# Side-chain recognition between a minibinder and RecA

The target is protein RecA from Acidobacteriota.

Target sequence: MKAAILQKQFESVLGGHLDWQSQPVPERVRTGVSEVDTATGGLPRGCLTEIFGPASSGRTSLLVSILTEATARDEVCALVDAEDSFDPASAAAAGVRLERLLWVRSAHNAEHALKAADLLIQGGGFGLVAMDLGDTPPETARRISLTSWFRLRRAVEHTPTVLVTVARQSNAKTCASLILECKRERTAWSGTPAPGSSSPDSGSPAPGPRPPAHGYLLRRIGVRVTSRNRSKVCSPVFTAVAI

Starting minibinder: MKTKKSKKLTLEELEELLKRVMKIEKKIKELAPDTDFEFVIFFPKPDGKGIDFGILNFYFKYEFKKLFKKL

All structures and outcomes here are computed predictions, and none has been confirmed by experiment.

## The helix end and the paired strand

The first mutant is L31->W/D36->H. Binder L31, at the end of the first helix, grazes target L119, while D36 in the following loop lightly touches target R105, A107 and H112. Predicted binding is about the same, so the starting design remains the current lead. W31 rests against target H112 and K115, and H36 stays peripheral, so the added packing brings no net benefit.

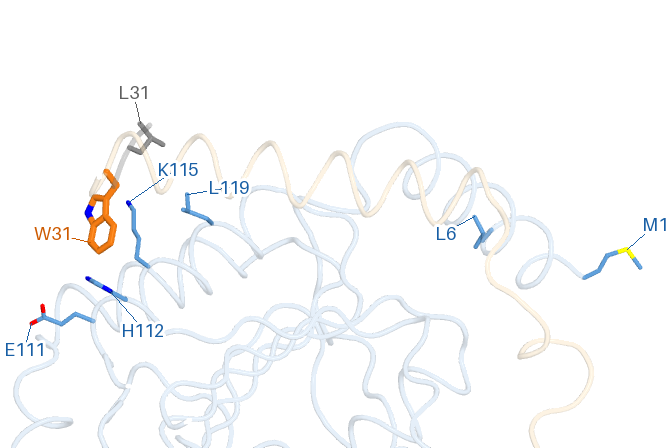
L31->W near target H112, K115 and L119, with the old side chain gray, the new one orange and target residues blue. In every panel, a dashed line is a polar contact in that particular model; a bond that most other predictions lack is treated as absent in the text.

In K7->S/F42->E, the binder's loop lysine makes a backbone hydrogen bond to target R97, and its first-strand phenylalanine nestles among target P88, L98 and W103. The mutant is far less likely to bind, by the model. No reliable pose emerges. A carboxylate in that nonpolar patch is a plausible cause, although K7->S may contribute.

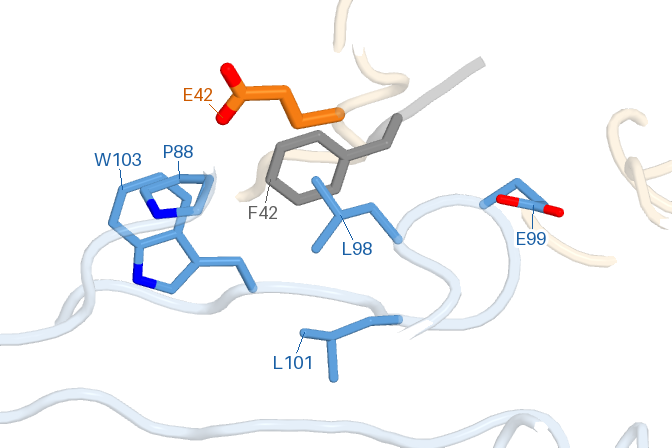
F42->E beside target P88, L98, L101 and W103.

D36->E/V40->L alters the peripheral aspartate and a strand valine that meets target W103 through both backbone and side chain. The result is a predicted gain, and this mutant becomes the current lead. L40 keeps the backbone hydrogen bond and spans target W103 and R105, while E36 makes only glancing contact. Leucine's longer reach may explain the gain, but neither mutation is tested alone.

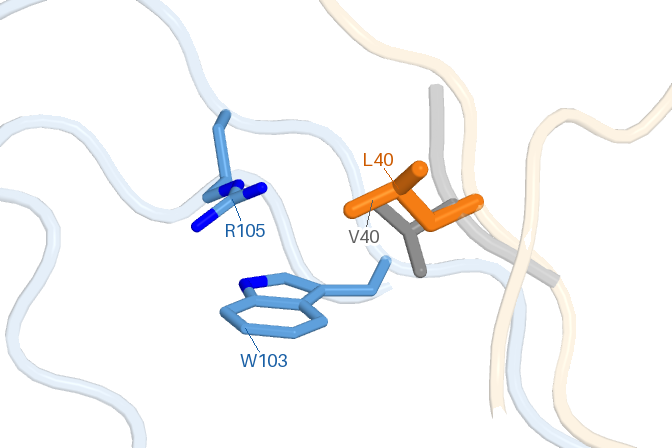
V40->L against target W103 and R105.

## The nonpolar core and its flanking loops

L17->F/F39->W enlarges two binder residues: helical L17 touches target L102 and F126, and strand residue F39 touches target L102 and V104. A large predicted loss follows. F17 trades target F126 for V76, and W39 reaches target L120, but binder R20 and K27 lose their packing. The extra bulk probably disturbs how the helix sits.

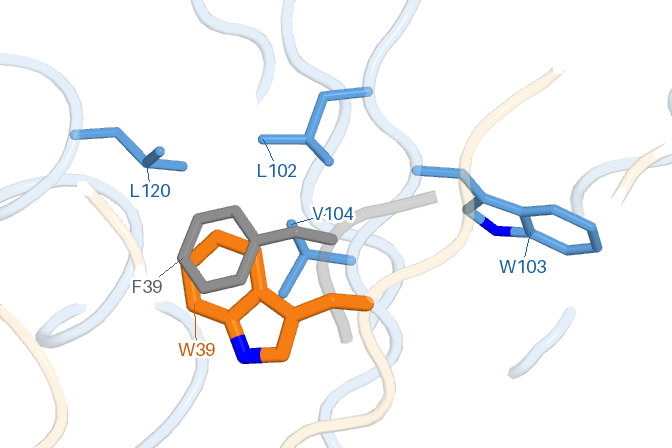
F39->W near target L102, V104 and L120, with the old binder laid onto the new pose.

E13->W/T35->Q replaces the binder's salt-bridge partner for target R100 and its hydrogen-bond partner for target H112. This mutant is predicted to bind far worse. The model cannot place it with confidence. Tryptophan cannot pair charges, and glutamine may be too long to reproduce threonine's bond, so either could be responsible.

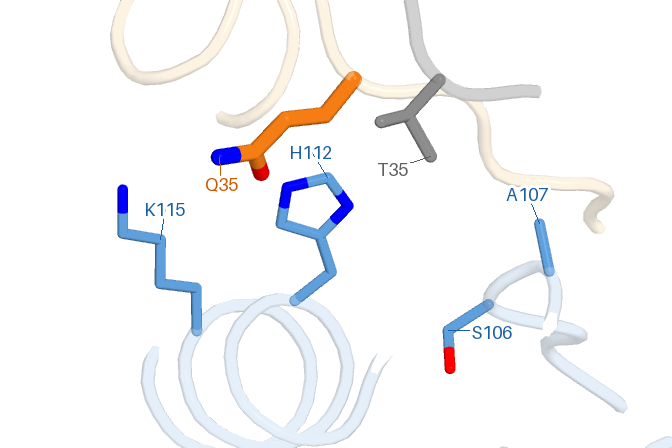
T35->Q near target S106, H112 and K115.

Before K8->F/L31->F, binder K8 lies against target E99, and L31 against target K115. The pair makes binding less likely, by the model. F8 retains its partner and F31 adds target H112, yet binder L17 and I51 lose contacts. Those distant losses may outweigh the local packing.

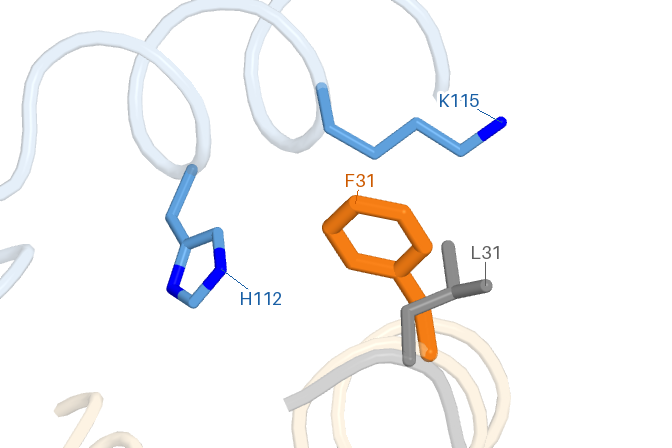
L31->F beside target H112 and K115.

L9->F/L40->W changes a loop leucine that skims target V76, E99 and R100, and the strand leucine lying across target W103 and R105. It gives a predicted loss. F9 remains marginal and W40 keeps both partners, but binder E38 loses its salt bridge to target R105. The indole may crowd this part of the strand.

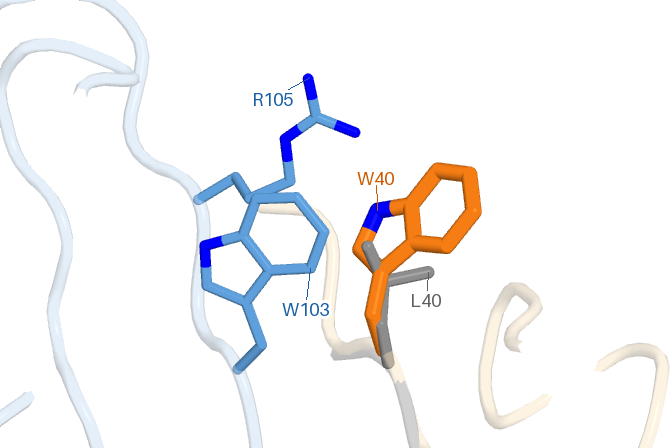
L40->W against target W103 and R105.

E38->G/L40->K acts on two binder residues whose backbones pair with target R105 and W103, with E38 also supplying that salt bridge. The predicted loss is large, and no dependable pose is found. Glycine probably loosens the strand, while lysine would put a positive charge beside the target's arginine.

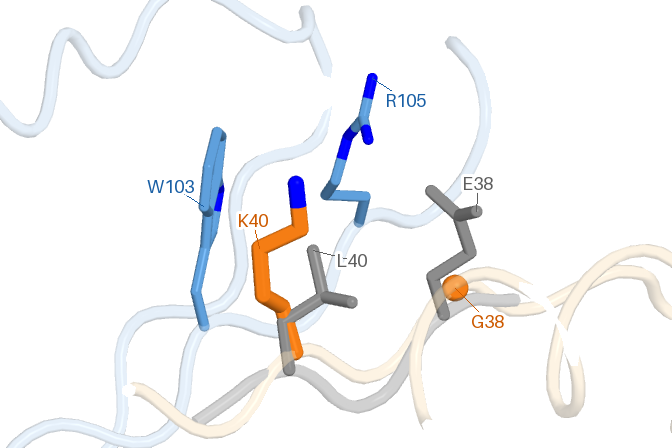
E38->G/L40->K beside target W103 and R105.

L9->N/I24->M takes the marginal loop leucine together with helical I24, which rests on target L119 and L120. The mutant is predicted to bind worse. The pose shifts, N9 finds no lasting partner, and M24 exchanges target L119 for F126. Binder K27 also leaves target L119, suggesting that isoleucine's branched shape helps position the helix.

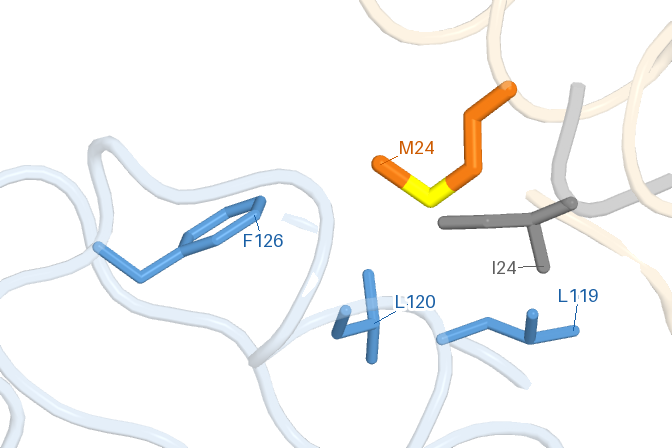
I24->M among target L119, L120 and F126.

## The rim of the interface

In A32->F/D52->E, binder A32 touches target H112 from the loop after the helix, while D52 on the second strand has no stable partner. This mutant is far more likely to bind, by the model, and becomes the current lead. F32 covers target H112 and K115, whereas E52 remains unengaged. The binder shifts, bringing L17 onto target V76 and G125, and V21 onto target L120, while giving up contacts that include E13's salt bridge. A ring lying against histidine and lysine's aliphatic stem is a likely explanation, though an indirect effect of E52 cannot be excluded.

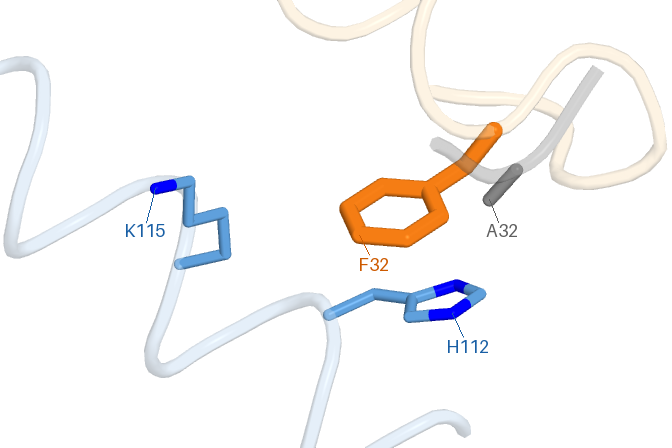
A32->F against target H112 and K115.

S6->L/E38->S replaces a loop serine hydrogen-bonded to the backbone of target R73, and the glutamate paired with target R105. Predicted binding is essentially unchanged, and the current lead stays. L6 meets target E75, G127 and P160, S38 preserves backbone pairing and packing, and binder K8 gains a salt bridge to target D74. The salt bridge from position 38 thus appears dispensable, or at least replaceable.

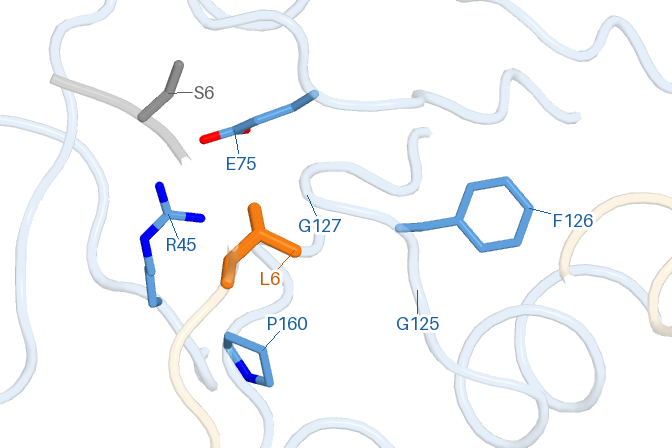
S6->L near target E75, G127 and P160, with the old binder laid onto the new pose.

S6->L/G50->I changes the same serine beside target R73, along with a loop glycine that has no persistent contact. Here the model predicts a loss. L6 touches target E75, F126 and G127. I50 takes over target L98 from binder I51, and binder F53 leaves target W103. Losing glycine's flexibility may distort the entry to the second strand.

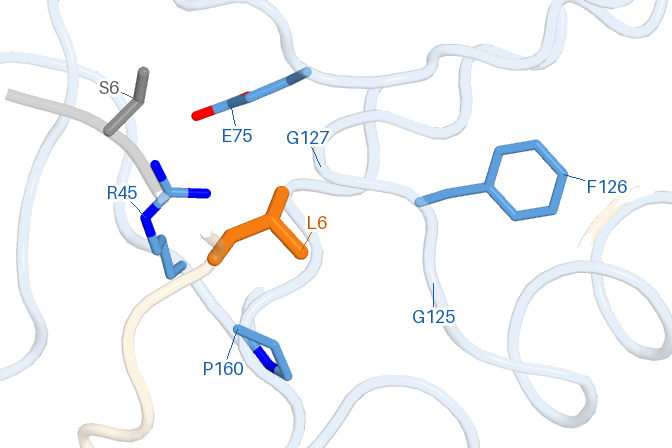
S6->L near target E75, F126 and G127, with the old binder laid onto the new pose.

## The helix face and the adjoining strand

L17->F/G50->I combines that glycine mutation with a change to binder L17, now lying on target V76, G125 and F126. The mutant is predicted to bind far worse. I50 again reaches target L98, but the pose moves, F17 lacks the target G125 contact, and binder V21 leaves target L120 and F126. Both mutants containing F17 fare badly, which suggests limited room there, although I50 may share the blame.

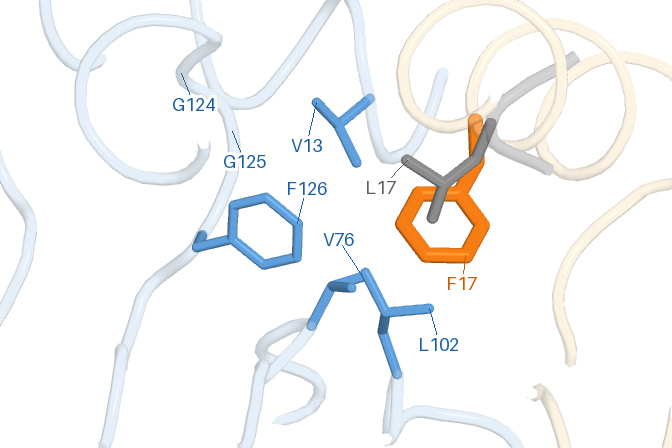
L17->F among target V76, G125 and F126.

In S6->T/V21->M, the serine bonds to target R73, and the helical valine sits among target L102, L120 and F126. Binding becomes less likely, by the model. T6 merely brushes target D74, and M21 loses target L120. The missing hydrogen bond, a poorer fit of the long methionine, or both could account for this.

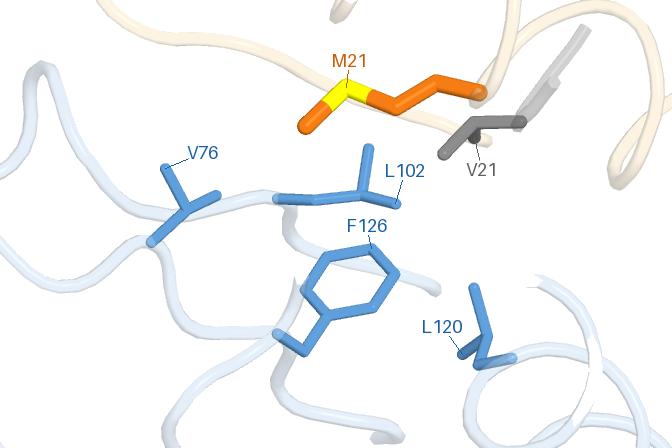
V21->M among target L102, L120 and F126.

I28->V/L40->W shortens a helix residue touching target K115 and L119, and enlarges the leucine on target W103 and R105. The outcome is a predicted loss. V28 contacts target A116 instead, and although W40 holds its partners, binder F53 loses target W103. Tryptophan again seems to cost a neighbor its contact, and valine may lack reach.

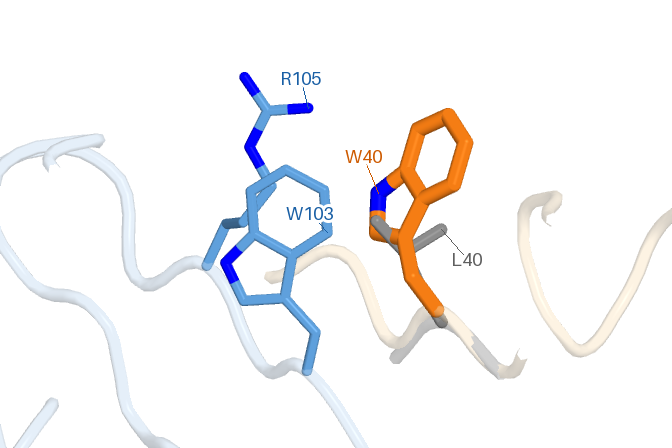
L40->W beside target W103 and R105.

F32->W/F39->Y modifies two binder rings, one on target H112 and K115, the other on target L102 and V104. This mutant is far less likely to bind, by the model. Without a trustworthy pose, contacts offer no explanation. Tyrosine might bury an unpaired hydroxyl, or tryptophan might be too large for the rim.

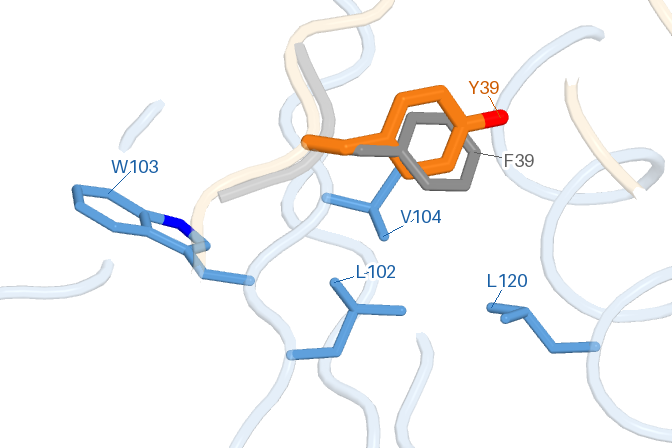
F39->Y near target L102, V104 and L120.

I24->L/E38->V changes the isoleucine on target L119 and L120 and the glutamate paired with target R105. A large predicted loss results. In a shifted pose, L24 keeps only target L120, V38 keeps only its backbone bond, and binder L17 and V21 lose packing. Like methionine, leucine at position 24 gives up target L119, pointing to side-chain shape, though the lost contacts at position 38 may also matter.

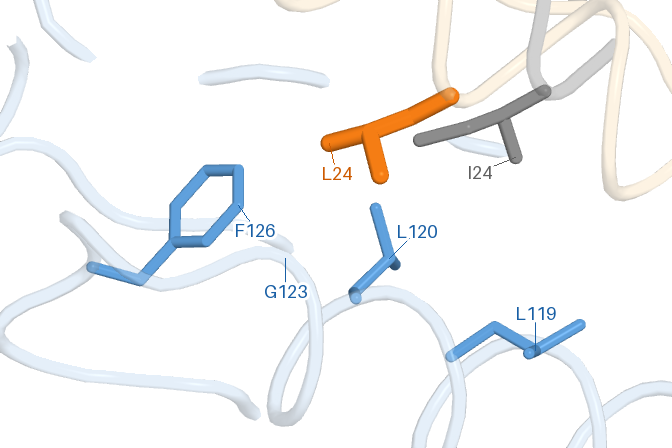
I24->L among target L119, L120 and F126.

## The interface as a whole

The best design carries A32->F/D36->E/V40->L/D52->E. It has a confidently modelled interface and is predicted to bind far better than the start.

Final sequence: MKTKKSKKLTLEELEELLKRVMKIEKKIKELFPDTEFEFLIFFPKPDGKGIEFGILNFYFKYEFKKLFKKL

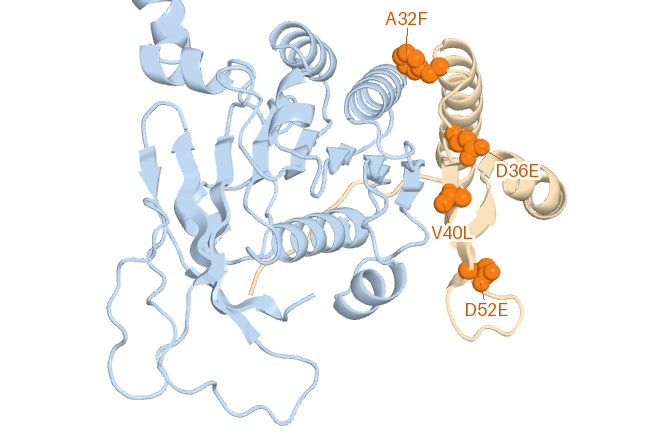
The final complex, with the target pale blue, the binder pale orange and side chains that differ from the start as orange spheres.

The predictions favor a binder strand whose positions 38 and 40 pair with the backbone of target R105 and W103. Leucine suits position 40, with phenylalanine at 39 against target L102 and V104, and at 42 in the patch around target P88 and L98. Position 38 accepts glutamate, or serine when accompanied by S6->L. Alongside, the binder helix presents the aliphatic L17, V21, I24 and I28 to the surface running from target V76 and F126 to L119. At the rim, the favored design sets F32 against target H112 and K115, with hydrogen bonds from binder T35 and S6.

Because the mutations come in pairs, individual preferences remain inferences. The predictions argue against charge at binder position 42, lysine or tryptophan at 40, glycine or valine at 38, larger side chains at 17, 21, 39 and 50, and replacing the isoleucines at 24 and 28. This target appears to want closely fitted nonpolar side chains whose contacts do not come at a neighbor's expense.